Client: My target is a transcriptional regulator from Actinomycetes: MNTTLTARCARSEGWWAVEVPEVPGLFTQARRLDQVPEAVVDAASLLTGRSRAELEGAVVQVLEES

My starting antibody Fv is: VH: QVQLQESGPGLVKPSETLSLTCTVSGGSVTTVGYFWGWIRQPPGKGLEWIGSISSSGNTYYNPSLKSRVTISVDTSKNQFSLKMNSMTAADTAVYYCARQSPDFGKSGPYAIGAYFAYWGQGTLVTVSS VL: QSALTQPPSVSGAPGQRVAISCTGSSANLGAYNYLHWYQQLPRTAPKLLIYGSNKRPSGVPDRFSGSQSGTSASLVITGLQPEDEADYFCQSTDFRTLYTVFGTGTKVTVL

Backbone model:
């Protein structure tokens, strides 16, 4: 399992749109950039069926795109 | 502001491959959070989703069409395209391209490409021998 | 897991209220799969009418409203006008698979 996730983020309509290319289908949102890592872990948990505890070791690298 | 325009042949022979292109203006096919989709409508009938592609190149296809459909993006031309193999008379339809937009602020859902806010005008493709 | 079912047609006189149902299953409607609605005038592309179950884009009159409960959703048109004569489609996208499905479509006739 890849332990580093890349969160591609763009500002849209008062939100940060988030795409994680390493996990097909992982798209999420956050109000602030500092919330992105938690949003990614939540979405990954829903998509993979793994618990948040199992995912706590993942490193989320936030990439801001304009 | 975003505008989409389909282009391609209006007539395709049975068993041949349909190739359509959608040109995007007023926005970028690389914008995070949006999906670029193809939808078709046989004359007098309903809408059928063909498939969608994300800015990172991930594709999602209608299971009933998946075996003969390919959607791709050309970032240098700001376009995305549809290829559909083995066309039959049943594939005669108006083909639309559209941008799927996120429904921000809803609790729970993490998939962004939720609804189709921007549509092309559509192009009729007739499959005739 | 494909069908969002709508009545084939509904009708009303000018000024009346009509409602269009859209019924799915827990697989395509539910906690995270919100419903969207489109109006299609003759020989034109569909136009977004309602998104996120109940939100109206700018420019859509407030006589159009939407709601969703469980595996059912409804589009309501109050004060029906001749220009509302069109086809109406519901749509959802599954948040896990990203598969999209459109409803069977409803023709609204203004008498």
């Amino acid at each position: 399992m890849n332990t580093t996730l890349t969160a591609r983020c763009a500002r849209s309509e008062g939100w940060w749109a988030v795409e994680v290319p390493e996990v097909p289908g992982l798209f999420t949102q956050a109000r602030r950039l500092d919330q992105v890592p938690e949003a990614v872990v939540d979405a990954a948990s829903l998509l993979t069926g793994r618990s948040r505890a199992e995912l706590e070791g993942a490193v989320v690298q936030v990439l801001e795109e304009s | 502001q975003v505008q989409l325009q389909e282009s391609g042949p209006g007539l395709v022979k049975p068993s041949e491959t349909l190739s359509l292109t959608c040109t995007v203006s007023g926005g970028s096919v690389t914008t995070v959070g949006y999906f670029w989709g193809w939808i078709r409508q046989p004359p007098g009938k309903g809408l059928e989703w063909i498939g969608s592609i994300s800015s990172s190149g991930n594709t999602y296809y209608n299971p009933s069409l998946k075996s003969r459909v390919t959607i791709s993006v050309d970032t240098s031309k700001n376009q995305f395209s549809l290829k559909m193999n083995s066309m039959t008379a049943a594939d005669t339809a108006v083909y639309y391209c559209a941008r799927q937009s996120p429904d921000f602020g809803k609790s729970g859902p993490y998939a962004i490409g939720a609804y189709f806010a921007y549509w092309g005008q559509g192009t009729l493709v007739t499959v005739s021998s | 897991q494909s069908a969002l079912t709508q009545p084939p047609s509904v009708s009303g006189a000018p000024g009346q209220r009509v409602a269009i149902s859209c019924t799915g299953s827990s697989a395509n409607l539910g906690a995270y799969n919100y419903l969207h609605w489109y109006q299609q005038l003759p020989r034109t592309a569909p136009k977004l009418l309602i998104y996120g179950s109940n939100k109206r884009p700018s420019g859509v009159p407030d006589r159009f409203s939407g709601s969703q409960s469980g595996t059912s959703a409804s589009l309501v048109i109050t004060g029906l006008q001749p220009e509302d004569e069109a086809d109406y489609f519901c749509q959802s996208t599954d948040f896990r698979t990203l598969y999209t499905v459109f409803g069977t479509g409803t023709k609204v006739t203004v008498l």

Where does it sit?

Consultant: The modelled site includes the target's strand residues Arg8, Ala10, Ser12, Trp15, Ala17, Glu19, Phe27 and Gln29, loop residues Pro21 and Gly25, and helix residues Ala43 and Leu46. All structures and outcomes here are computed predictions, with no binding measurements behind them. Antibody residues carry HC or LC, for heavy or light chain, and are numbered sequentially along each; unlabelled residues are the target's.

Client: HC Tyr60 hydrogen-bonds to the Gly25 backbone, and the HC Gly105 backbone to Gln29. Is binding lost with HC Y60L+G105W?

Consultant: Yes, predicted binding declines sharply, and no reliable pose emerges. Leucine lacks the hydroxyl and tryptophan may crowd the HC CDR3 loop, but either edit could be responsible.

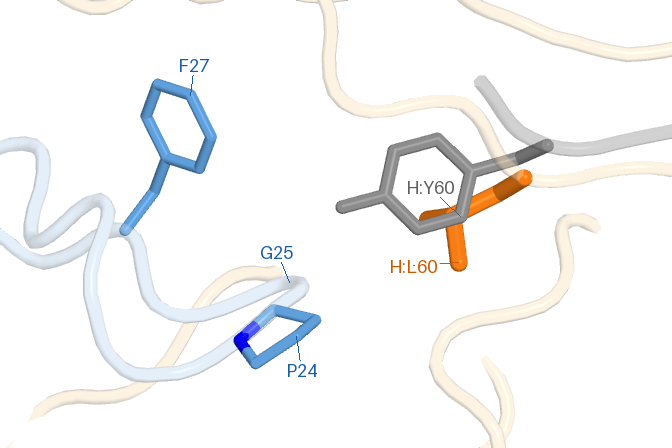
HC Y60L near target Pro24, Gly25 and Phe27, with the old side chain gray, the new one orange and target residues blue. Each close-up shows one of several predicted models, with close polar atoms joined by dashes; a bond that most other predictions lack is treated as absent in the text.

Client: HC Ser55 hydrogen-bonds to Arg8 and Glu19, while HC Ser56 bonds to Glu19 and touches Pro21. So if I introduce HC S55K+S56K, does binding go down?

Consultant: Yes, it drops steeply in the prediction, leaving the placement uncertain. Lysine could complement Glu19, but these short hydroxyl contacts probably leave little room, and Arg8 is positive too.

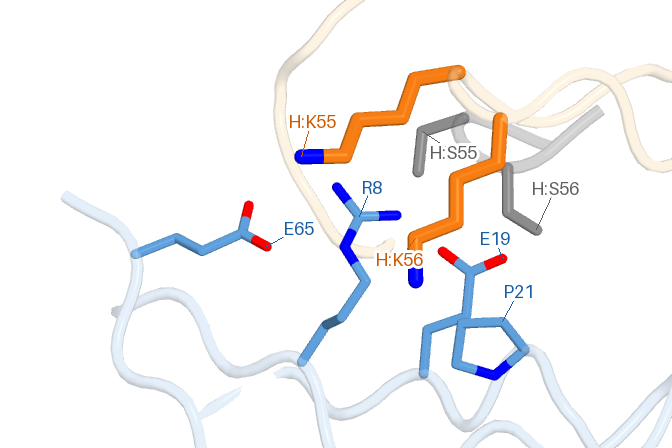
HC S55K+S56K laid onto the earlier pose, near target Arg8, Glu19 and Pro21.

Client: HC Val32 rests against Arg8, Ala10, Ala17 and Val18. Does the HC V32A variant show enhanced affinity over the working design?

Consultant: No, predicted affinity is diminished. Alanine only grazes Ala10 and Ala17, and the HC Lys106 backbone bond to Gln29 disappears. Alanine seems too small to cover this patch.

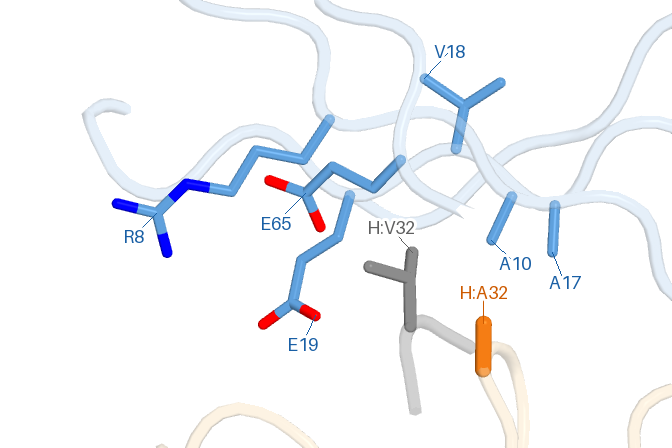
HC V32A near target Arg8, Ala10, Ala17 and Val18.

Client: Is binding lost with HC V32I, at that same patch?

Consultant: Yes, modelled binding declines. Isoleucine reaches Cys9 and Glu65, and HC Tyr34 gains a bond to Glu13, but Val18 contact goes and LC Leu98 leaves Phe27. The extra bulk may shift the antibody.

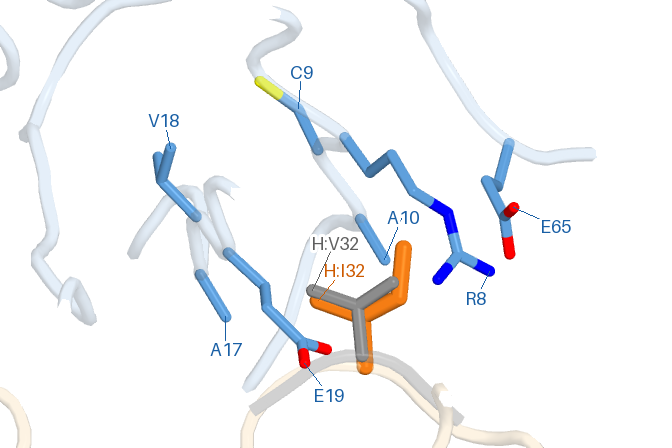
HC V32I near target Arg8, Cys9, Ala10, Ala17 and Glu65.

Client: HC Phe35 and LC Leu98 both lie against Phe27. If I introduce HC F35L + LC L98R, does binding go down?

Consultant: No, it's predicted to go up, and this becomes the working design. Both new residues still touch Phe27. LC Arg98 adds a hydrogen bond to the Gly25 backbone, and HC Asn58 gains one to the Pro21 backbone. Better anchoring of that loop may help, though neither edit can be credited alone.

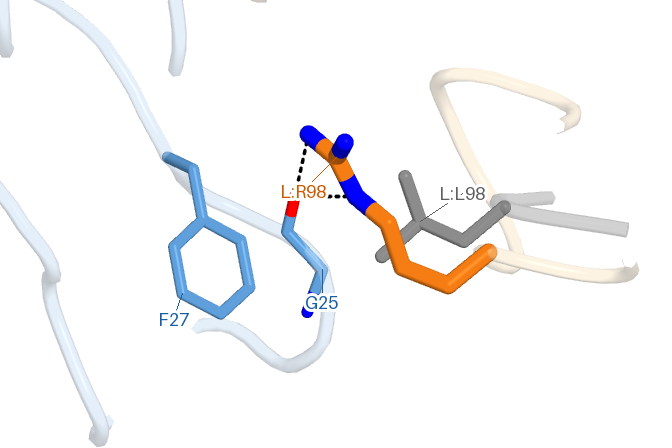
LC L98R near target Gly25 and Phe27.

Client: HC Phe104 contacts Ser12, Glu13, Trp15, Ala17 and Gln29. Does HC F104Y enhance affinity?

Consultant: No, computed affinity is comparable, so phenylalanine stays. Tyrosine keeps those contacts and hydrogen-bonds to Ser12, which suggests the ring matters more than an added hydroxyl.

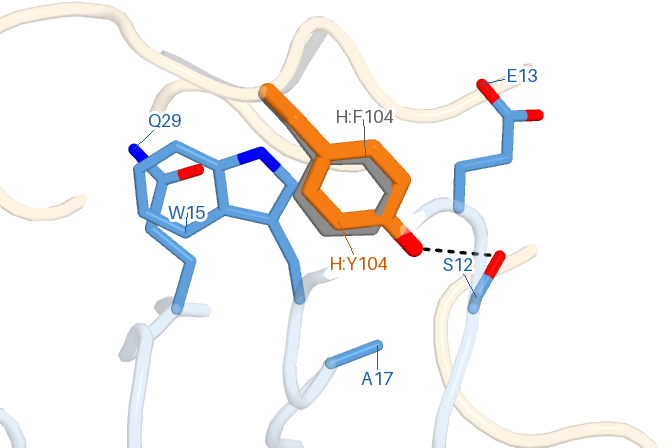
HC F104Y among target Ser12, Glu13, Trp15, Ala17 and Gln29.

Client: HC Pro109 leans on Ala43 and Leu46. Is binding lost with HC P109G?

Consultant: Yes, predicted binding declines. The glycine backbone bonds to Thr28 and Gln29, but HC Ile112 loses Ala17 and Phe27. Proline's stiffness and the packing it supports may be worth more than those bonds.

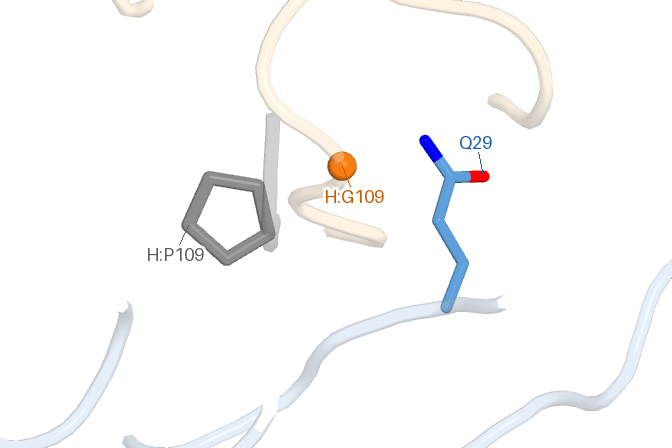
HC P109G near target Gln29, with the old binder laid onto the new pose.

Client: Back at HC Phe104, beside Trp15 and Gln29: if I introduce HC F104H, does binding go down?

Consultant: No, it holds steady in the model, and the working design is unchanged. Histidine bonds to Ser12 and Gln29 and still lies against Trp15, while HC Pro109 loses its helix contacts. A smaller, polar aromatic ring apparently serves too.

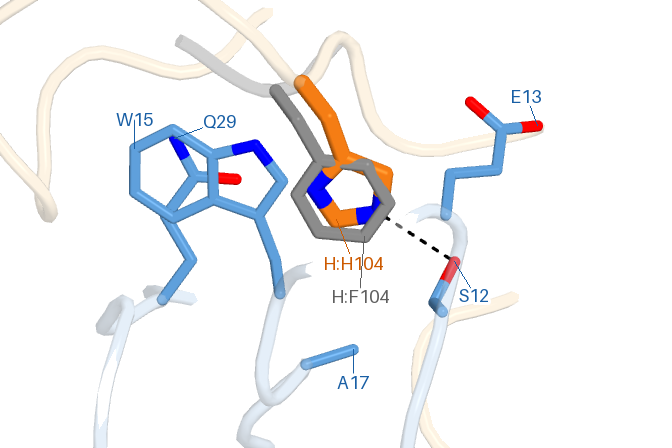
HC F104H near target Ser12, Trp15 and Gln29.

Client: HC Gly105 now just brushes Trp15 and Gln29. Does the HC G105K variant show enhanced affinity?

Consultant: Yes, predicted affinity is enhanced, and the edit joins the working design. HC Lys105 bonds to Gln29 through its backbone, replacing the bond from HC Lys106. HC Tyr110 gains Trp15 packing and a backbone bond to Thr28, and HC Ile112 pairs backbones with Phe27. I infer a better-seated loop, since no salt bridge appears.

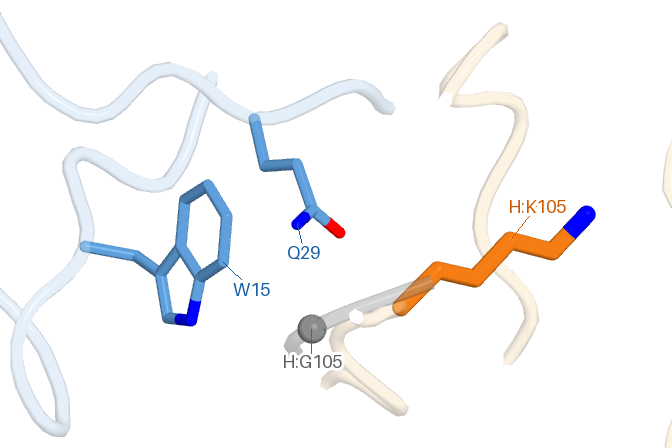
HC G105K near target Trp15 and Gln29.

Client: HC Gly108 has no consistent contact, and LC Arg96 rests on Leu47. Is binding lost with HC G108Y + LC R96I?

Consultant: Yes, modelled binding declines. The tyrosine finds no lasting partner, and the isoleucine only skims Gly25 and Leu47. HC Tyr110 loses Trp15 and LC Phe95 loses Leu47, so both chains may be loosening.

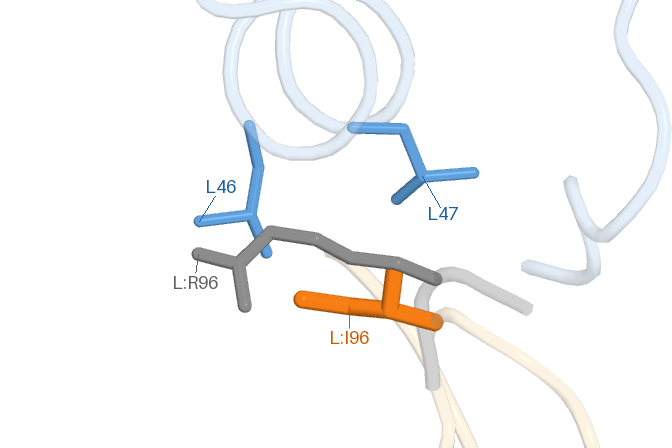
LC R96I near target Leu46 and Leu47.

Client: Next to HC Gly108, HC Pro109 now only grazes Asp42 and Leu46. So if I introduce HC G108Y+P109G, does binding go down?

Consultant: Yes, the predicted drop is large. The tyrosine again sits idle, and the new glycine bonds to Thr28 and Gln29. HC Tyr110 trades Trp15 and Gln29 for Ala43 and Leu46, which suggests a less favorable loop shape.

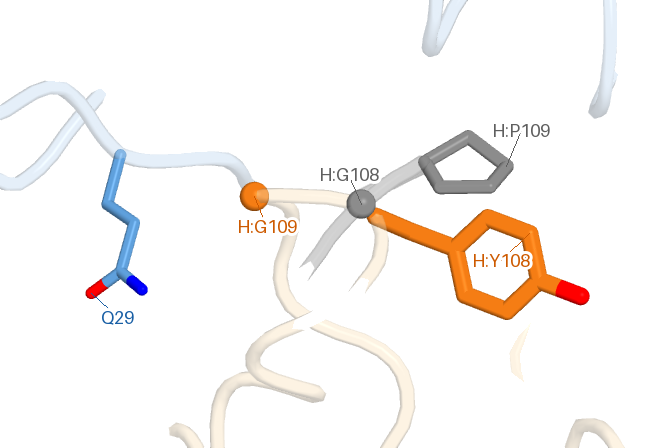
HC G108Y+P109G near target Gln29, with the old binder laid onto the new pose.

Client: HC Val32 now touches Arg8, Cys9, Ala10 and Glu65. Does HC V32I enhance affinity in this background?

Consultant: No, computed affinity is greatly diminished. Isoleucine loses Cys9, HC Tyr60 slips off Pro24, and HC Tyr110 leaves Trp15 and Thr28 for Ala43. Again, slightly more bulk seems to disturb distant contacts.

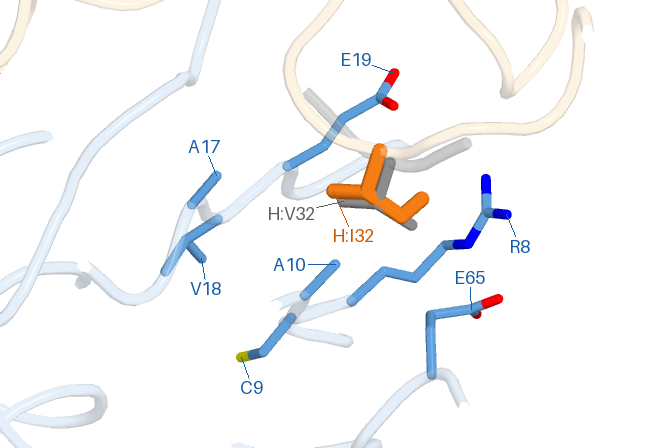
HC V32I near target Arg8, Cys9, Ala10 and Glu65.

Client: HC Tyr34 lightly touches Ser12, and HC Phe104 still covers the patch around Trp15. Is binding lost with HC Y34F+F104R?

Consultant: Yes, predicted binding declines sharply. HC Phe34 makes no stable contact. The arginine bonds to Ser12 and Gln29 but packs only against Trp15, which HC Tyr110 releases. Losing the ring is a plausible cause, though the other edit may contribute.

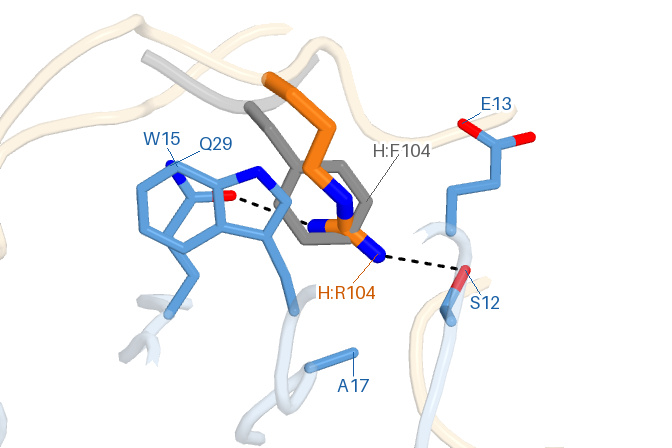
HC F104R among target Ser12, Glu13, Trp15, Ala17 and Gln29.

Client: With HC Val32 against Arg8 and Ala10, and HC Ser56 at Glu19 and Pro21, does binding go down if I introduce HC V32R+S56Q?

Consultant: Yes, it drops heavily in the model, with no dependable pose. Both side chains grow in apparently tight places, and the arginine might also repel Arg8.

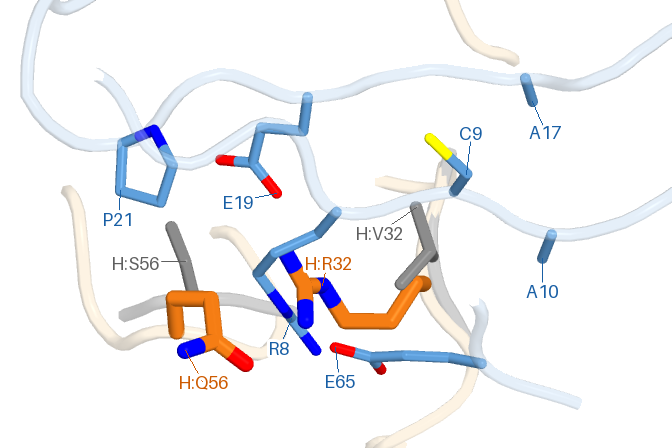
HC V32R+S56Q laid onto the earlier pose, near target Arg8, Ala10, Glu19 and Pro21.

Client: HC Ser107 makes no lasting target contact. Does HC S107G enhance affinity over the working design?

Consultant: No, predicted affinity is diminished. Glycine makes none either, yet HC Tyr110 loses Trp15 and Thr28, and HC Ile112 its backbone bond to Phe27. Added flexibility probably unsettles the loop.

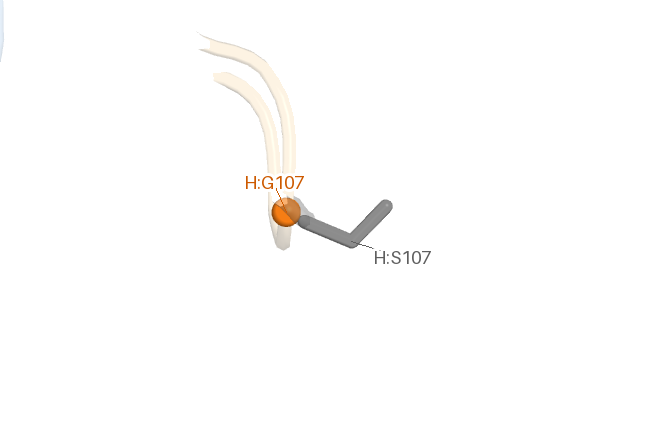
HC S107G, with no target residue close enough to draw.

Client: HC Ser56 bonds to Glu19, and LC Phe95 lies on Leu46 and Leu47. Is binding lost with HC S56D + LC F95I?

Consultant: Yes, modelled binding declines steeply, and no trustworthy pose remains. Aspartate may repel Glu19, and isoleucine may cover the leucines less well; their effects can't be separated.

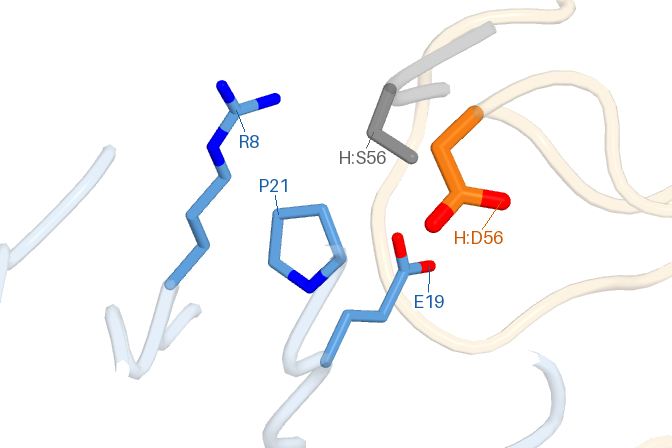
HC S56D near target Arg8, Glu19 and Pro21.

Client: And if I introduce HC F104N, replacing the ring between Ser12, Trp15 and Gln29, does binding go down?

Consultant: Yes, it's predicted to drop a long way. Asparagine makes backbone hydrogen bonds with Trp15 and Gln29 but packs only on Trp15, while HC Tyr110 loses Trp15 and Thr28. Since tyrosine and histidine are tolerated, the missing ring is a likelier cause than polarity.

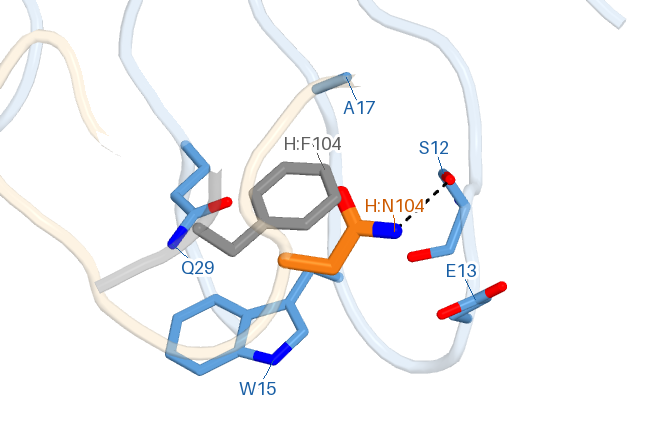
HC F104N among target Ser12, Glu13, Trp15, Ala17 and Gln29.

Client: Which design is best overall?

Consultant: The one carrying HC F35L+G105K + LC L98R. Its interface is modelled with confidence, and its predicted binding is far better than the starting design's. Its sequence is: VH: QVQLQESGPGLVKPSETLSLTCTVSGGSVTTVGYLWGWIRQPPGKGLEWIGSISSSGNTYYNPSLKSRVTISVDTSKNQFSLKMNSMTAADTAVYYCARQSPDFKKSGPYAIGAYFAYWGQGTLVTVSS VL: QSALTQPPSVSGAPGQRVAISCTGSSANLGAYNYLHWYQQLPRTAPKLLIYGSNKRPSGVPDRFSGSQSGTSASLVITGLQPEDEADYFCQSTDFRTRYTVFGTGTKVTVL

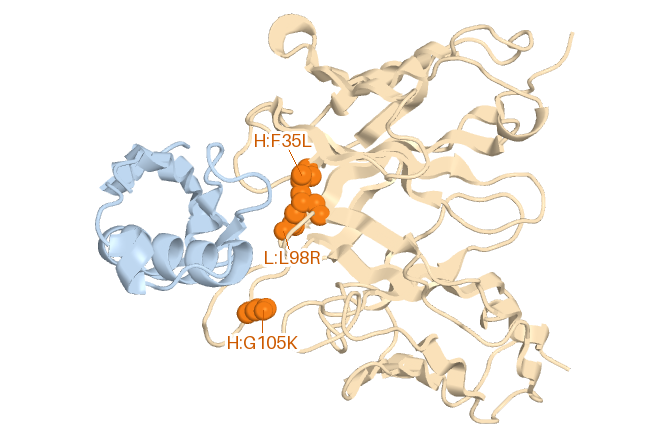
The whole final complex, with the target pale blue, the binder pale orange and the changed side chains as orange spheres.

Client: What does this target want from a binder?

Consultant: The predictions favor an aromatic ring at HC 104 beside Trp15, and valine at HC 32 over Arg8 and Ala10, where both smaller and larger side chains do worse. They favor an HC CDR3 whose backbone bonds to Phe27, Thr28 and Gln29, supported by HC Lys105, with HC Tyr110 against Trp15.

With less certainty, because the evidence comes from paired edits, they favor small hydroxyls at HC 55 and 56 facing Glu19, and HC Tyr60 at Gly25. The same goes for HC Leu35 with LC Arg98 around Phe27, and LC Phe95 and LC Arg96 on the helix leucines.

They disfavor long or charged replacements beside Glu19, losing the ring at HC 104, and glycine at HC 107 or 109. Extra hydrogen bonds don't appear to compensate for a loop that loses its packing.